Designing an antibody Fv against an acyl-CoA thioesterase

The starting design is an antibody Fv set against an acyl-CoA thioesterase from the Bacteroidota/Chlorobiota group. Its heavy chain covers the target's N-terminus and nearby strands, while its light chain meets the adjoining loops. All structures and binding outcomes here come from computation, not measurement.

Target sequence: MDIKDFTHKTTVKVRFNEVDMLGVCNNAVYVSFFEQARLEYVKEAGLFPKGGIFSDGKLFFIVRNEINYRGHAFYDDELDIYSKVSYIKKSSYGYDHIIVRKKTGEVIVDGKGVVVFVDPKTRKSTPLTEEFIEKIKKFEPGVKILQ

Starting design: VH: EVQLQQSGPELVQPGASVKISCKTSGYDLNYTVMHWVKQSHGKSLEWIGGISAFLNSISYKQSFKDKATLTVDKSSSTAYMELNSLTSEDSAVYYCATTSSQYWGQGTLVTVSA VL: DILLTQSPAILSVSPGERVSFSCRASQSVSNSIHWFQQRINGSPRLLIEYGMILKSGIPSRFSGSGSGTDFTLTINSVESEDIADYYCQQFEDQKLTFGSGTKLEIK

In silico complex, binder last:
């Protein structure tokens, strides 16, 4: 596994309100960084509705985050967040994330996220559209299609 | 349990090369920058360079750019440092160390006989 | 390059005394400082991460403070097993720097 396995990068900076008294980035903040990275991924992969992220009423819920904390980041650090979609299921798909502290080259966090597609009318999981799957496949040629 | 196991002591002639290994267990090389550090007898620690397997990047202290070559073999979980054109000034203990997990190898003594 | 200056070179104290080790950086390293202990014939042993965080398994008599350019390692009550050399190390960039060390002696 190396940098070439990842299709997307987002850079964030650790802000003053995201650190504790020691200047250490709070562990919970990394969930928000993953969310930002997934949103930027969706933008780049062309997965937004034509009128904007909320314009079509479709609902994607994050239902699982797995996070491993391997090192620390501090106030004003730049963090490179590497993301890919590793698999697609009928009504869900999975992200892999790696966070590198830019100034040291150190991998400080790795994680996974599971996103479920929900029909806004029934409030139940519903199959991903063929259009959505094909857009991911174009961006992620090596993605695994699971049942 | 994380371990960094270095290759054994080397006694070498001036002008020769030596390749020191640092095998990791209980730790994924992709998560760290593997650093190499020199300590001459009775002296402080001196950074040589570092290699990131994830980023595919290497950095060297300027004084070691033509002296040391860092590599990794992900399949064997082993980092290497080769020192070339050895002189008596290269006689030292050499350590591998990780930054993110702060583990150190046991050290490799290199003795360059005059 | 970032230079780390450790002072004094030698600290000589009695058992039970409080001792402090100084490390000064030539430019800000934020909290990117580690403190190490090295006993005779041993590898460096991590004591304090990121200037302040006590490594698991290290006795609570050890503590670290400071940020930016001025850092301090403190042993609140020195014990005979603390005889060693102590180093600070910066990692603000991918180029590491070590201080020259402070030797702790017990009277």
């Amino acid at each position: 596994m190396d940098i070439k396995d990842f299709t997307h990068k987002t850079t964030v900076k650790v802000r003053f309100n995201e650190v504790d008294m020691l200047g250490v980035c709070n562990n919970a903040v990394y969930v928000s960084f993953f969310e930002q990275a997934r949103l930027e991924y969706v933008k780049e992969a062309g997965l937004f509705p034509k009128g904007g992220i909320f314009s079509d009423g479709k609902l994607f819920f994050i239902v699982r985050n797995e996070i491993n904390y391997r090192g620390h980041a501090f106030y004003d650090d730049e963090l490179d967040i590497y993301s890919k979609v590793s698999y697609i299921k009928k009504s869900s798909y999975g992200y892999d994330h790696i966070i590198v502290r830019k100034k040291t080259g150190e991998v400080i966090v790795d994680g996974k996220g599971v996103v479920v597609f929900v029909d806004p009318k029934t409030r139940k999981s519903t199959p991903l559209t063929e259009e959505f799957i094909e857009k991911i496949k174009k961006f992620e040629p090596g993605v695994k299609i699971l049942q | 349990e994380v371990q960094l196991q270095q290759s054994g002591p080397e006694l070498v002639q001036p002008g020769a090369s030596v390749k020191i290994s640092c095998k990791t267990s209980g730790y994924d090389l992709n998560y760290t920058v593997m650093h190499w550090v020199k300590q001459s007898h009775g002296k402080s620690l001196e950074w040589i360079g570092g290699i990131s397997a994830f980023l595919n990047s290497i950095s060297y202290k300027q004084s070691f750019k033509d002296k040391a070559t860092l590599t990794v073999d992900k399949s064997s979980s082993t980092a290497y440092m080769e020192l070339n054109s050895l002189t008596s000034e290269d006689s030292a203990v050499y350590y591998c160390a990780t930054t993110s997990s702060q583990y150190w190898g046991q050290g490799t003594l290199v003795t360059v006989s005059a | 390059d970032i230079l780390l200056t450790q002072s004094p070179a030698i600290l000589s104290v009695s058992p039970g005394e409080r001792v402090s080790f100084s490390c000064r950086a030539s430019q800000s390293v934020s909290n990117s400082i580690h403190w190490f202990q090295q006993r005779i014939n041993g590898s460096p042993r991590l004591l304090i991460e990121y200037g302040m965080i006590l490594k698991s398994g290290i006795p609570s008599r050890f503590s670290g403070s400071g940020s930016g350019t001025d850092f301090t390692l403190t042993i609140n009550s020195v014990e005979s097993e603390d005889i060693a050399d102590y180093y600070c190390q910066q990692f603000e960039d991918q180029k590491l720097t070590f201080g020259s060390g402070t030797k702790l002696e017990i009277k």

Numbering runs sequentially along each chain. Residues labeled heavy-chain or light-chain are the antibody's, and all others are the target's. Each design is compared with the working design, initially the starting one, and its replacements carry forward only if it ranks better.

1. What follows from changing heavy-chain phenylalanine 54 to serine, heavy-chain leucine 55 to asparagine and light-chain methionine 52 to valine? The phenylalanine nestles among Ile3, Phe6, Tyr82, Ile98, Val100 and Val107, the leucine touches Gly105, and the methionine touches Leu22. The calculation strongly disfavors this design and finds no reliable placement. Serine probably cannot fill the ring's hydrophobic pocket, though the other replacements may contribute.

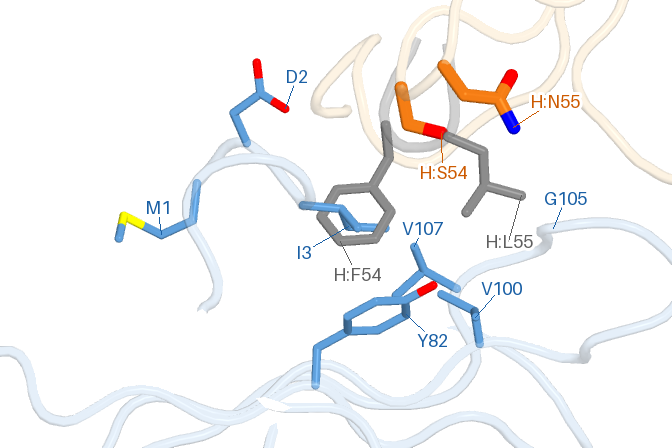
Heavy-chain phenylalanine 54 to serine and leucine 55 to asparagine near Ile3, Val100 and Gly105, with old side chains gray, new ones orange and target residues blue. Throughout, dashed lines are the polar contacts of just the one model drawn; some don't hold up in repeat predictions, and the text doesn't count them.

2. How does a design fare with heavy-chain asparagine 30 to histidine, heavy-chain tyrosine 31 to lysine and light-chain phenylalanine 91 to tyrosine? The original residues respectively hydrogen-bond to Met1's backbone, lie against Arg70 and Val107, and graze Arg101 and Thr104. It ranks far worse, with no dependable binding arrangement. Lysine may be a poor substitute for a ring beside positively charged Arg70.

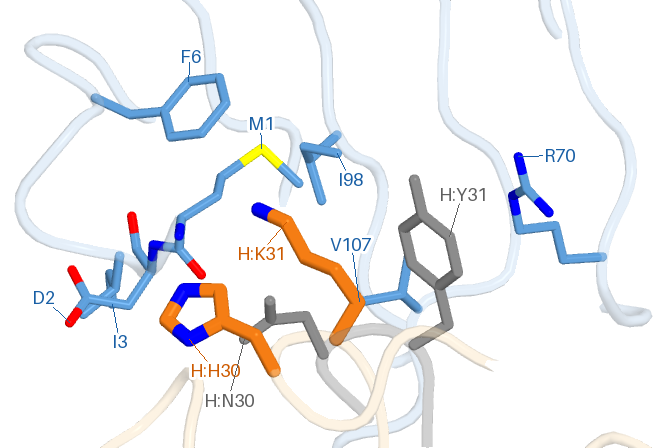
Heavy-chain tyrosine 31 to lysine and asparagine 30 to histidine, overlaid on the earlier pose near Met1, Arg70 and Val107.

3. Heavy-chain residues 33 and 55 touch Gly105, while light-chain Tyr50 contacts Phe74 and hydrogen-bonds to His72's backbone. What happens with heavy-chain valine 33 to aspartate, heavy-chain leucine 55 to phenylalanine and light-chain tyrosine 50 to phenylalanine? Predicted affinity decreases sharply, and the placement is uncertain. Phenylalanine lacks the bonding hydroxyl, but charge or bulk beside Gly105 could matter more.

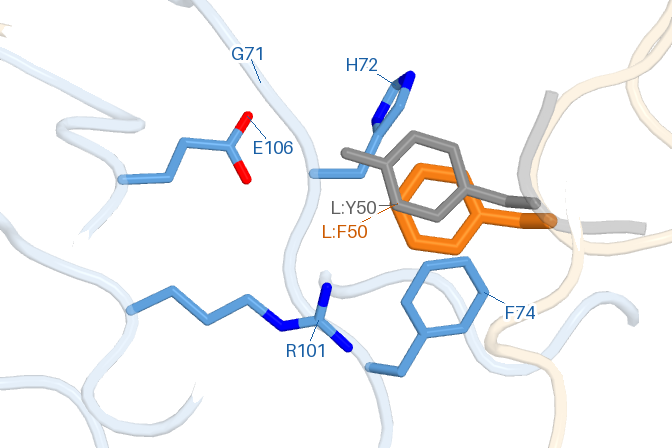
Light-chain tyrosine 50 to phenylalanine, overlaid on the earlier pose near His72 and Phe74.

4. What about light-chain tyrosine 50 to arginine, glutamate 92 to aspartate and glutamine 94 to tryptophan? The tyrosine meets His72 and Phe74, the glutamate forms a salt bridge with Lys103, and the glutamine rests on Thr104. The ranking is essentially unchanged. Arginine pairs with Asp77 but approaches like-charged Arg101, the shorter aspartate loses the salt bridge, and tryptophan reaches Gly105. Gains and losses may cancel.

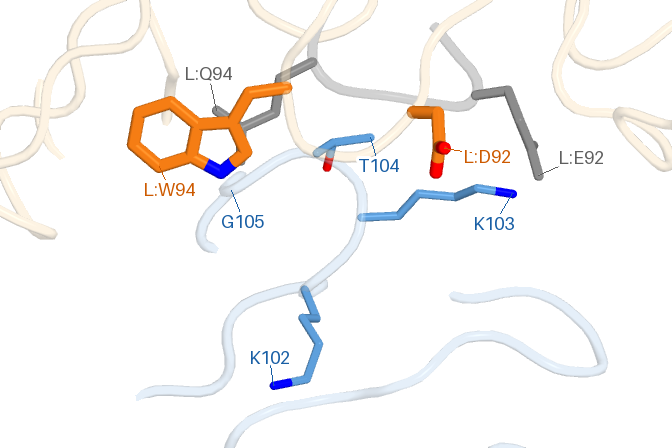
Light-chain glutamine 94 to tryptophan and glutamate 92 to aspartate beside Lys103, Thr104 and Gly105.

5. Where do heavy-chain phenylalanine 54 to leucine, light-chain asparagine 31 to serine and light-chain aspartate 93 to alanine lead? The phenylalanine occupies the pocket, the asparagine touches Phe74, and the aspartate brushes Lys103. The design ranks worse. Leucine keeps Ile3 and Ile98 but loses Phe6, Tyr82, Val100 and Val107, suggesting that hydrophobicity without the ring is insufficient. Serine also leaves Phe74, while alanine makes a backbone hydrogen bond with Lys103.

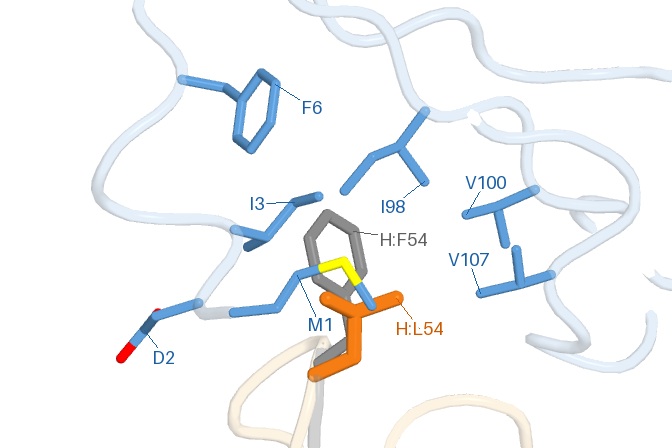
Heavy-chain phenylalanine 54 to leucine among Ile3, Phe6, Ile98 and Val107.

6. What results from heavy-chain leucine 55 to valine, heavy-chain serine 100 to asparagine and light-chain phenylalanine 91 to alanine? The leucine rests on Gly105, the serine skims Glu106, and the phenylalanine skims Arg101 and Thr104. This combination is heavily disfavored by the calculation. Valine shifts to Val100, asparagine still skims Glu106, and alanine loses touch. Light-chain Asn31 and Ser32 also release Phe74 and Arg101, but these modest changes do not readily explain so large a drop.

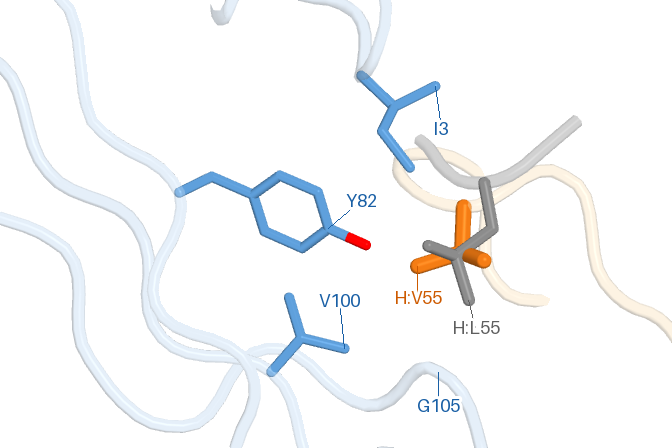
Heavy-chain leucine 55 to valine near Val100 and Gly105.

7. How do light-chain asparagine 31 to isoleucine, phenylalanine 91 to leucine and aspartate 93 to arginine compare? The first original residue touches Phe74, and the others only graze the loop from Arg101 to Thr104. Predicted affinity decreases. Leucine settles on Thr104 and arginine brushes Lys103, but isoleucine misses Phe74 and light-chain Ser32 loses its hydrogen bond to Arg101. A looser light-chain fit may be responsible.

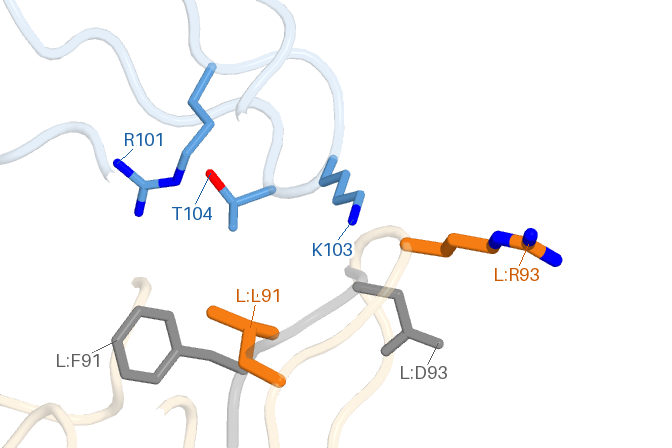
Light-chain phenylalanine 91 to leucine and aspartate 93 to arginine near Arg101, Lys103 and Thr104.

8. Heavy-chain Asn30 bonds to Met1, while heavy-chain Ser100 and light-chain Phe91 make only glancing contacts. What comes of heavy-chain asparagine 30 to serine, heavy-chain serine 100 to arginine and light-chain phenylalanine 91 to glycine? Predicted affinity holds about level. Arginine forms a salt bridge with Glu106 and a hydrogen bond to Arg70's backbone. Losing the Met1 bond and a backbone bond to Lys103 may offset this, and glycine barely reaches Thr104.

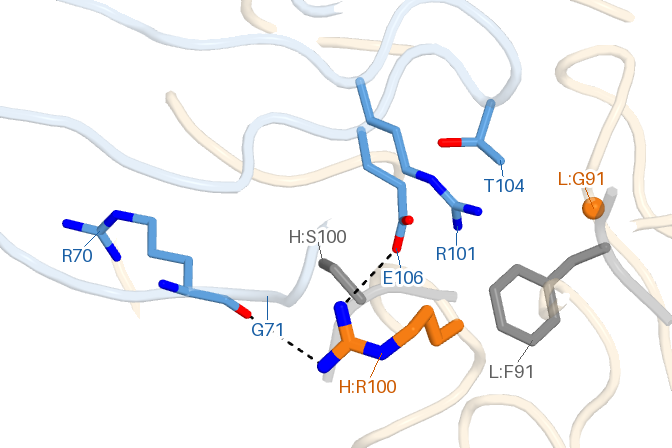
Heavy-chain serine 100 to arginine and light-chain phenylalanine 91 to glycine near Arg70, Thr104 and Glu106.

9. What is the effect of heavy-chain serine 100 to isoleucine, light-chain tyrosine 50 to serine and light-chain isoleucine 53 to arginine? The original serine grazes Glu106, the tyrosine meets His72 and Phe74, and the isoleucine grazes His72. The calculation shows no clear preference. The new serine makes no lasting contact, but arginine covers Phe74 and isoleucine presses against Glu106, perhaps compensating for the missing tyrosine.

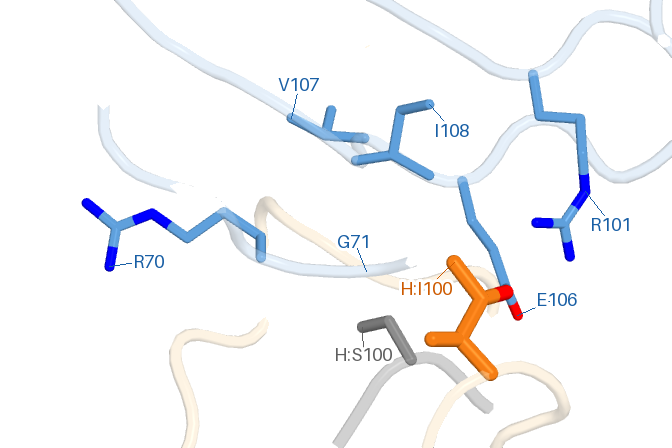
Heavy-chain serine 100 to isoleucine near Arg70 and Glu106.

10. What happens with heavy-chain valine 33 to asparagine, light-chain asparagine 31 to glutamine and light-chain isoleucine 53 to phenylalanine? The originals touch Gly105, touch Phe74 and graze His72, respectively. The design ranks better and becomes the working design. Asparagine hydrogen-bonds to Gly105's backbone, glutamine retains Phe74, and phenylalanine lies against Val24 and His72. A neutral amide plausibly suits the exposed backbone and a ring adds packing, though their contributions cannot be separated.

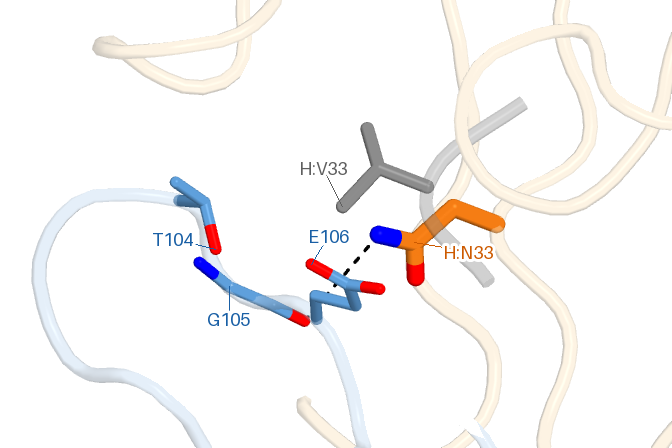
Heavy-chain valine 33 to asparagine beside Thr104, Gly105 and Glu106.

11. How does the calculation treat heavy-chain serine 57 to threonine, heavy-chain serine 100 to arginine and light-chain serine 32 to leucine? Only the light-chain serine has a steady contact, a hydrogen bond to Arg101. The design is disfavored. Arginine again pairs with Glu106, leucine lies against Phe74 and Arg101, and threonine stays clear. Contacts with Val100, Thr104 and Gly105 are lost elsewhere, so accommodating the new side chains may disturb the fit.

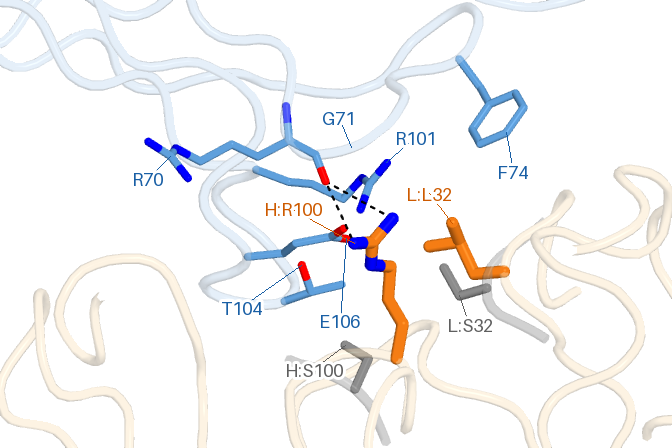
Light-chain serine 32 to leucine and heavy-chain serine 100 to arginine near Phe74, Arg101 and Glu106.

12. What about heavy-chain tyrosine 31 to leucine, light-chain glutamate 92 to tyrosine and light-chain glutamine 94 to proline? The original tyrosine now spans Met1, Arg70, Ile98, Val107 and Asp110, the glutamate pairs with Arg101 and Lys103, and the glutamine covers Thr104 and Gly105. Predicted affinity decreases. Leucine only skims the ring's former partners, both salt bridges vanish, and proline misses Gly105. Lost packing and lost charge pairing could both contribute.

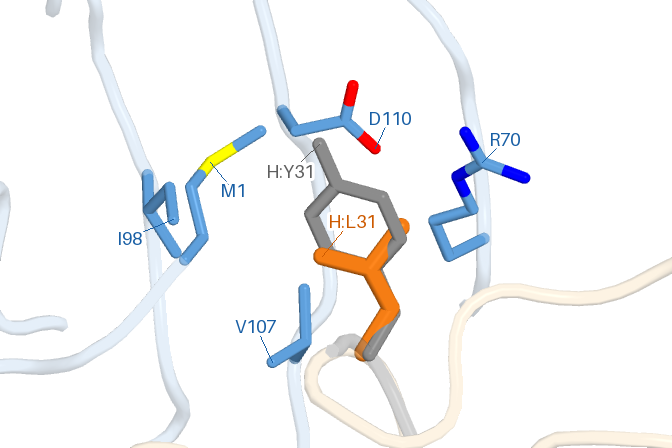
Heavy-chain tyrosine 31 to leucine near Arg70, Ile98, Val107 and Asp110.

13. What follows from heavy-chain phenylalanine 54 to asparagine, light-chain phenylalanine 91 to asparagine and light-chain glutamate 92 to tryptophan? The originals fill the pocket, touch Thr104, and pair with Arg101 and Lys103, respectively. This design ranks far worse and has no convincing placement. As in design 1, a small polar residue in the hydrophobic pocket is the likeliest cause.

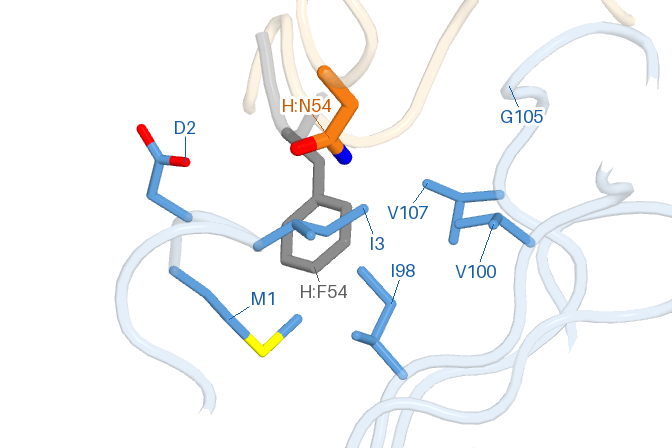
Heavy-chain phenylalanine 54 to asparagine among Ile3, Ile98, Val100 and Val107.

14. How do heavy-chain serine 100 to arginine and light-chain serine 32 to leucine fare alongside heavy-chain asparagine 30 to serine? Beforehand, the first has no steady partner, the second bonds to Arg101, and the third touches Met1. The design ranks worse. Arginine and leucine repeat their contacts from design 11, and serine barely reaches Met1. Packing on Val100 and Thr104 is again lost, pointing tentatively to the shared replacements.

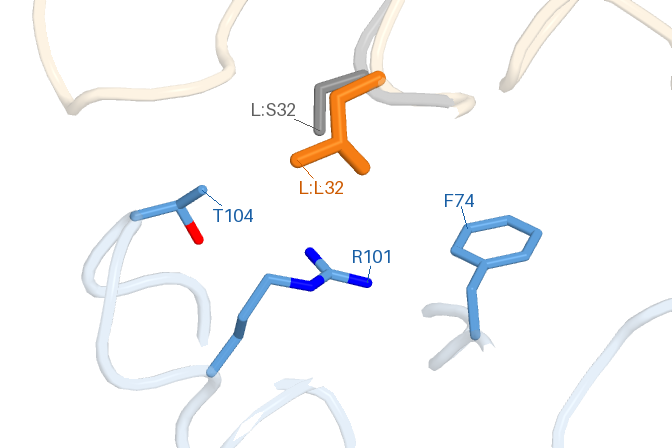
Light-chain serine 32 to leucine near Phe74, Arg101 and Thr104.

15. What results when light-chain serine 32 to leucine accompanies heavy-chain threonine 32 to leucine and light-chain aspartate 93 to glutamate? The serine bonds to Arg101, the threonine has no steady contact, and the aspartate brushes Lys103. Predicted affinity increases, and all three replacements are kept. The light-chain leucine again covers Phe74 and Arg101, while the other two make little or no contact. Heavy-chain Tyr27 gains a hydrogen bond to Arg70, and heavy-chain Asn33 bonds to Thr104's backbone, perhaps through loop adjustment. This casts suspicion on the arginine in designs 11 and 14, although packing on Val100 and Thr104 is lost here too and no replacement is isolated.

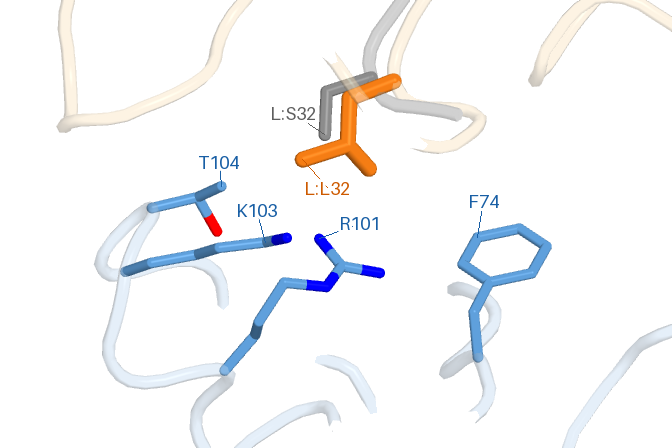
Light-chain serine 32 to leucine beside Phe74, Arg101 and Lys103.

Design 15, which includes the replacements from design 10, is the best overall. It ranks far better than the start and has a confidently predicted interface.

Final design: VH: EVQLQQSGPELVQPGASVKISCKTSGYDLNYLNMHWVKQSHGKSLEWIGGISAFLNSISYKQSFKDKATLTVDKSSSTAYMELNSLTSEDSAVYYCATTSSQYWGQGTLVTVSA VL: DILLTQSPAILSVSPGERVSFSCRASQSVSQLIHWFQQRINGSPRLLIEYGMFLKSGIPSRFSGSGSGTDFTLTINSVESEDIADYYCQQFEEQKLTFGSGTKLEIK

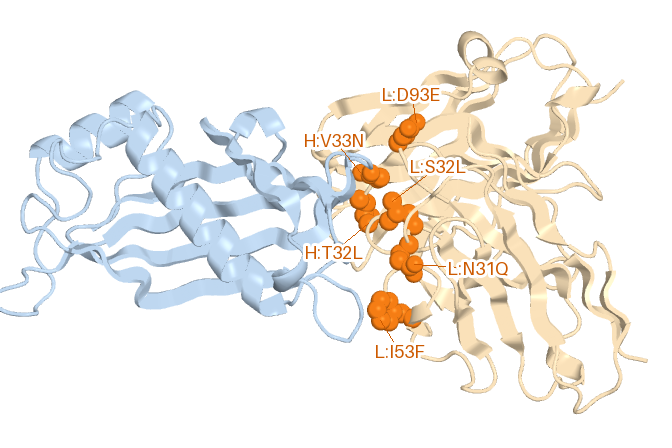
The whole final complex, with the target pale blue, the binder pale orange and side chains that differ from the start as orange spheres.

The predictions favor two aromatic anchors: heavy-chain Phe54 in the pocket around Ile3, Phe6 and Ile98, and heavy-chain Tyr31 across Arg70 and Val107. They also favor a combination of a neutral amide at heavy-chain 33 for the Thr104–Gly105 backbone, light-chain Gln31 and Leu32 against Phe74, and a ring at light-chain 53 over Val24 and His72. Light-chain Tyr50 and Glu92 remain in the interface, though other residues are tolerated in some combinations.

The predictions argue against replacing either anchor with a smaller or non-aromatic side chain and, less directly, against altering heavy-chain Leu55. Arginine at heavy-chain 100 appears in no improved design despite its salt bridge, so an added contact is best judged by how the whole interface responds.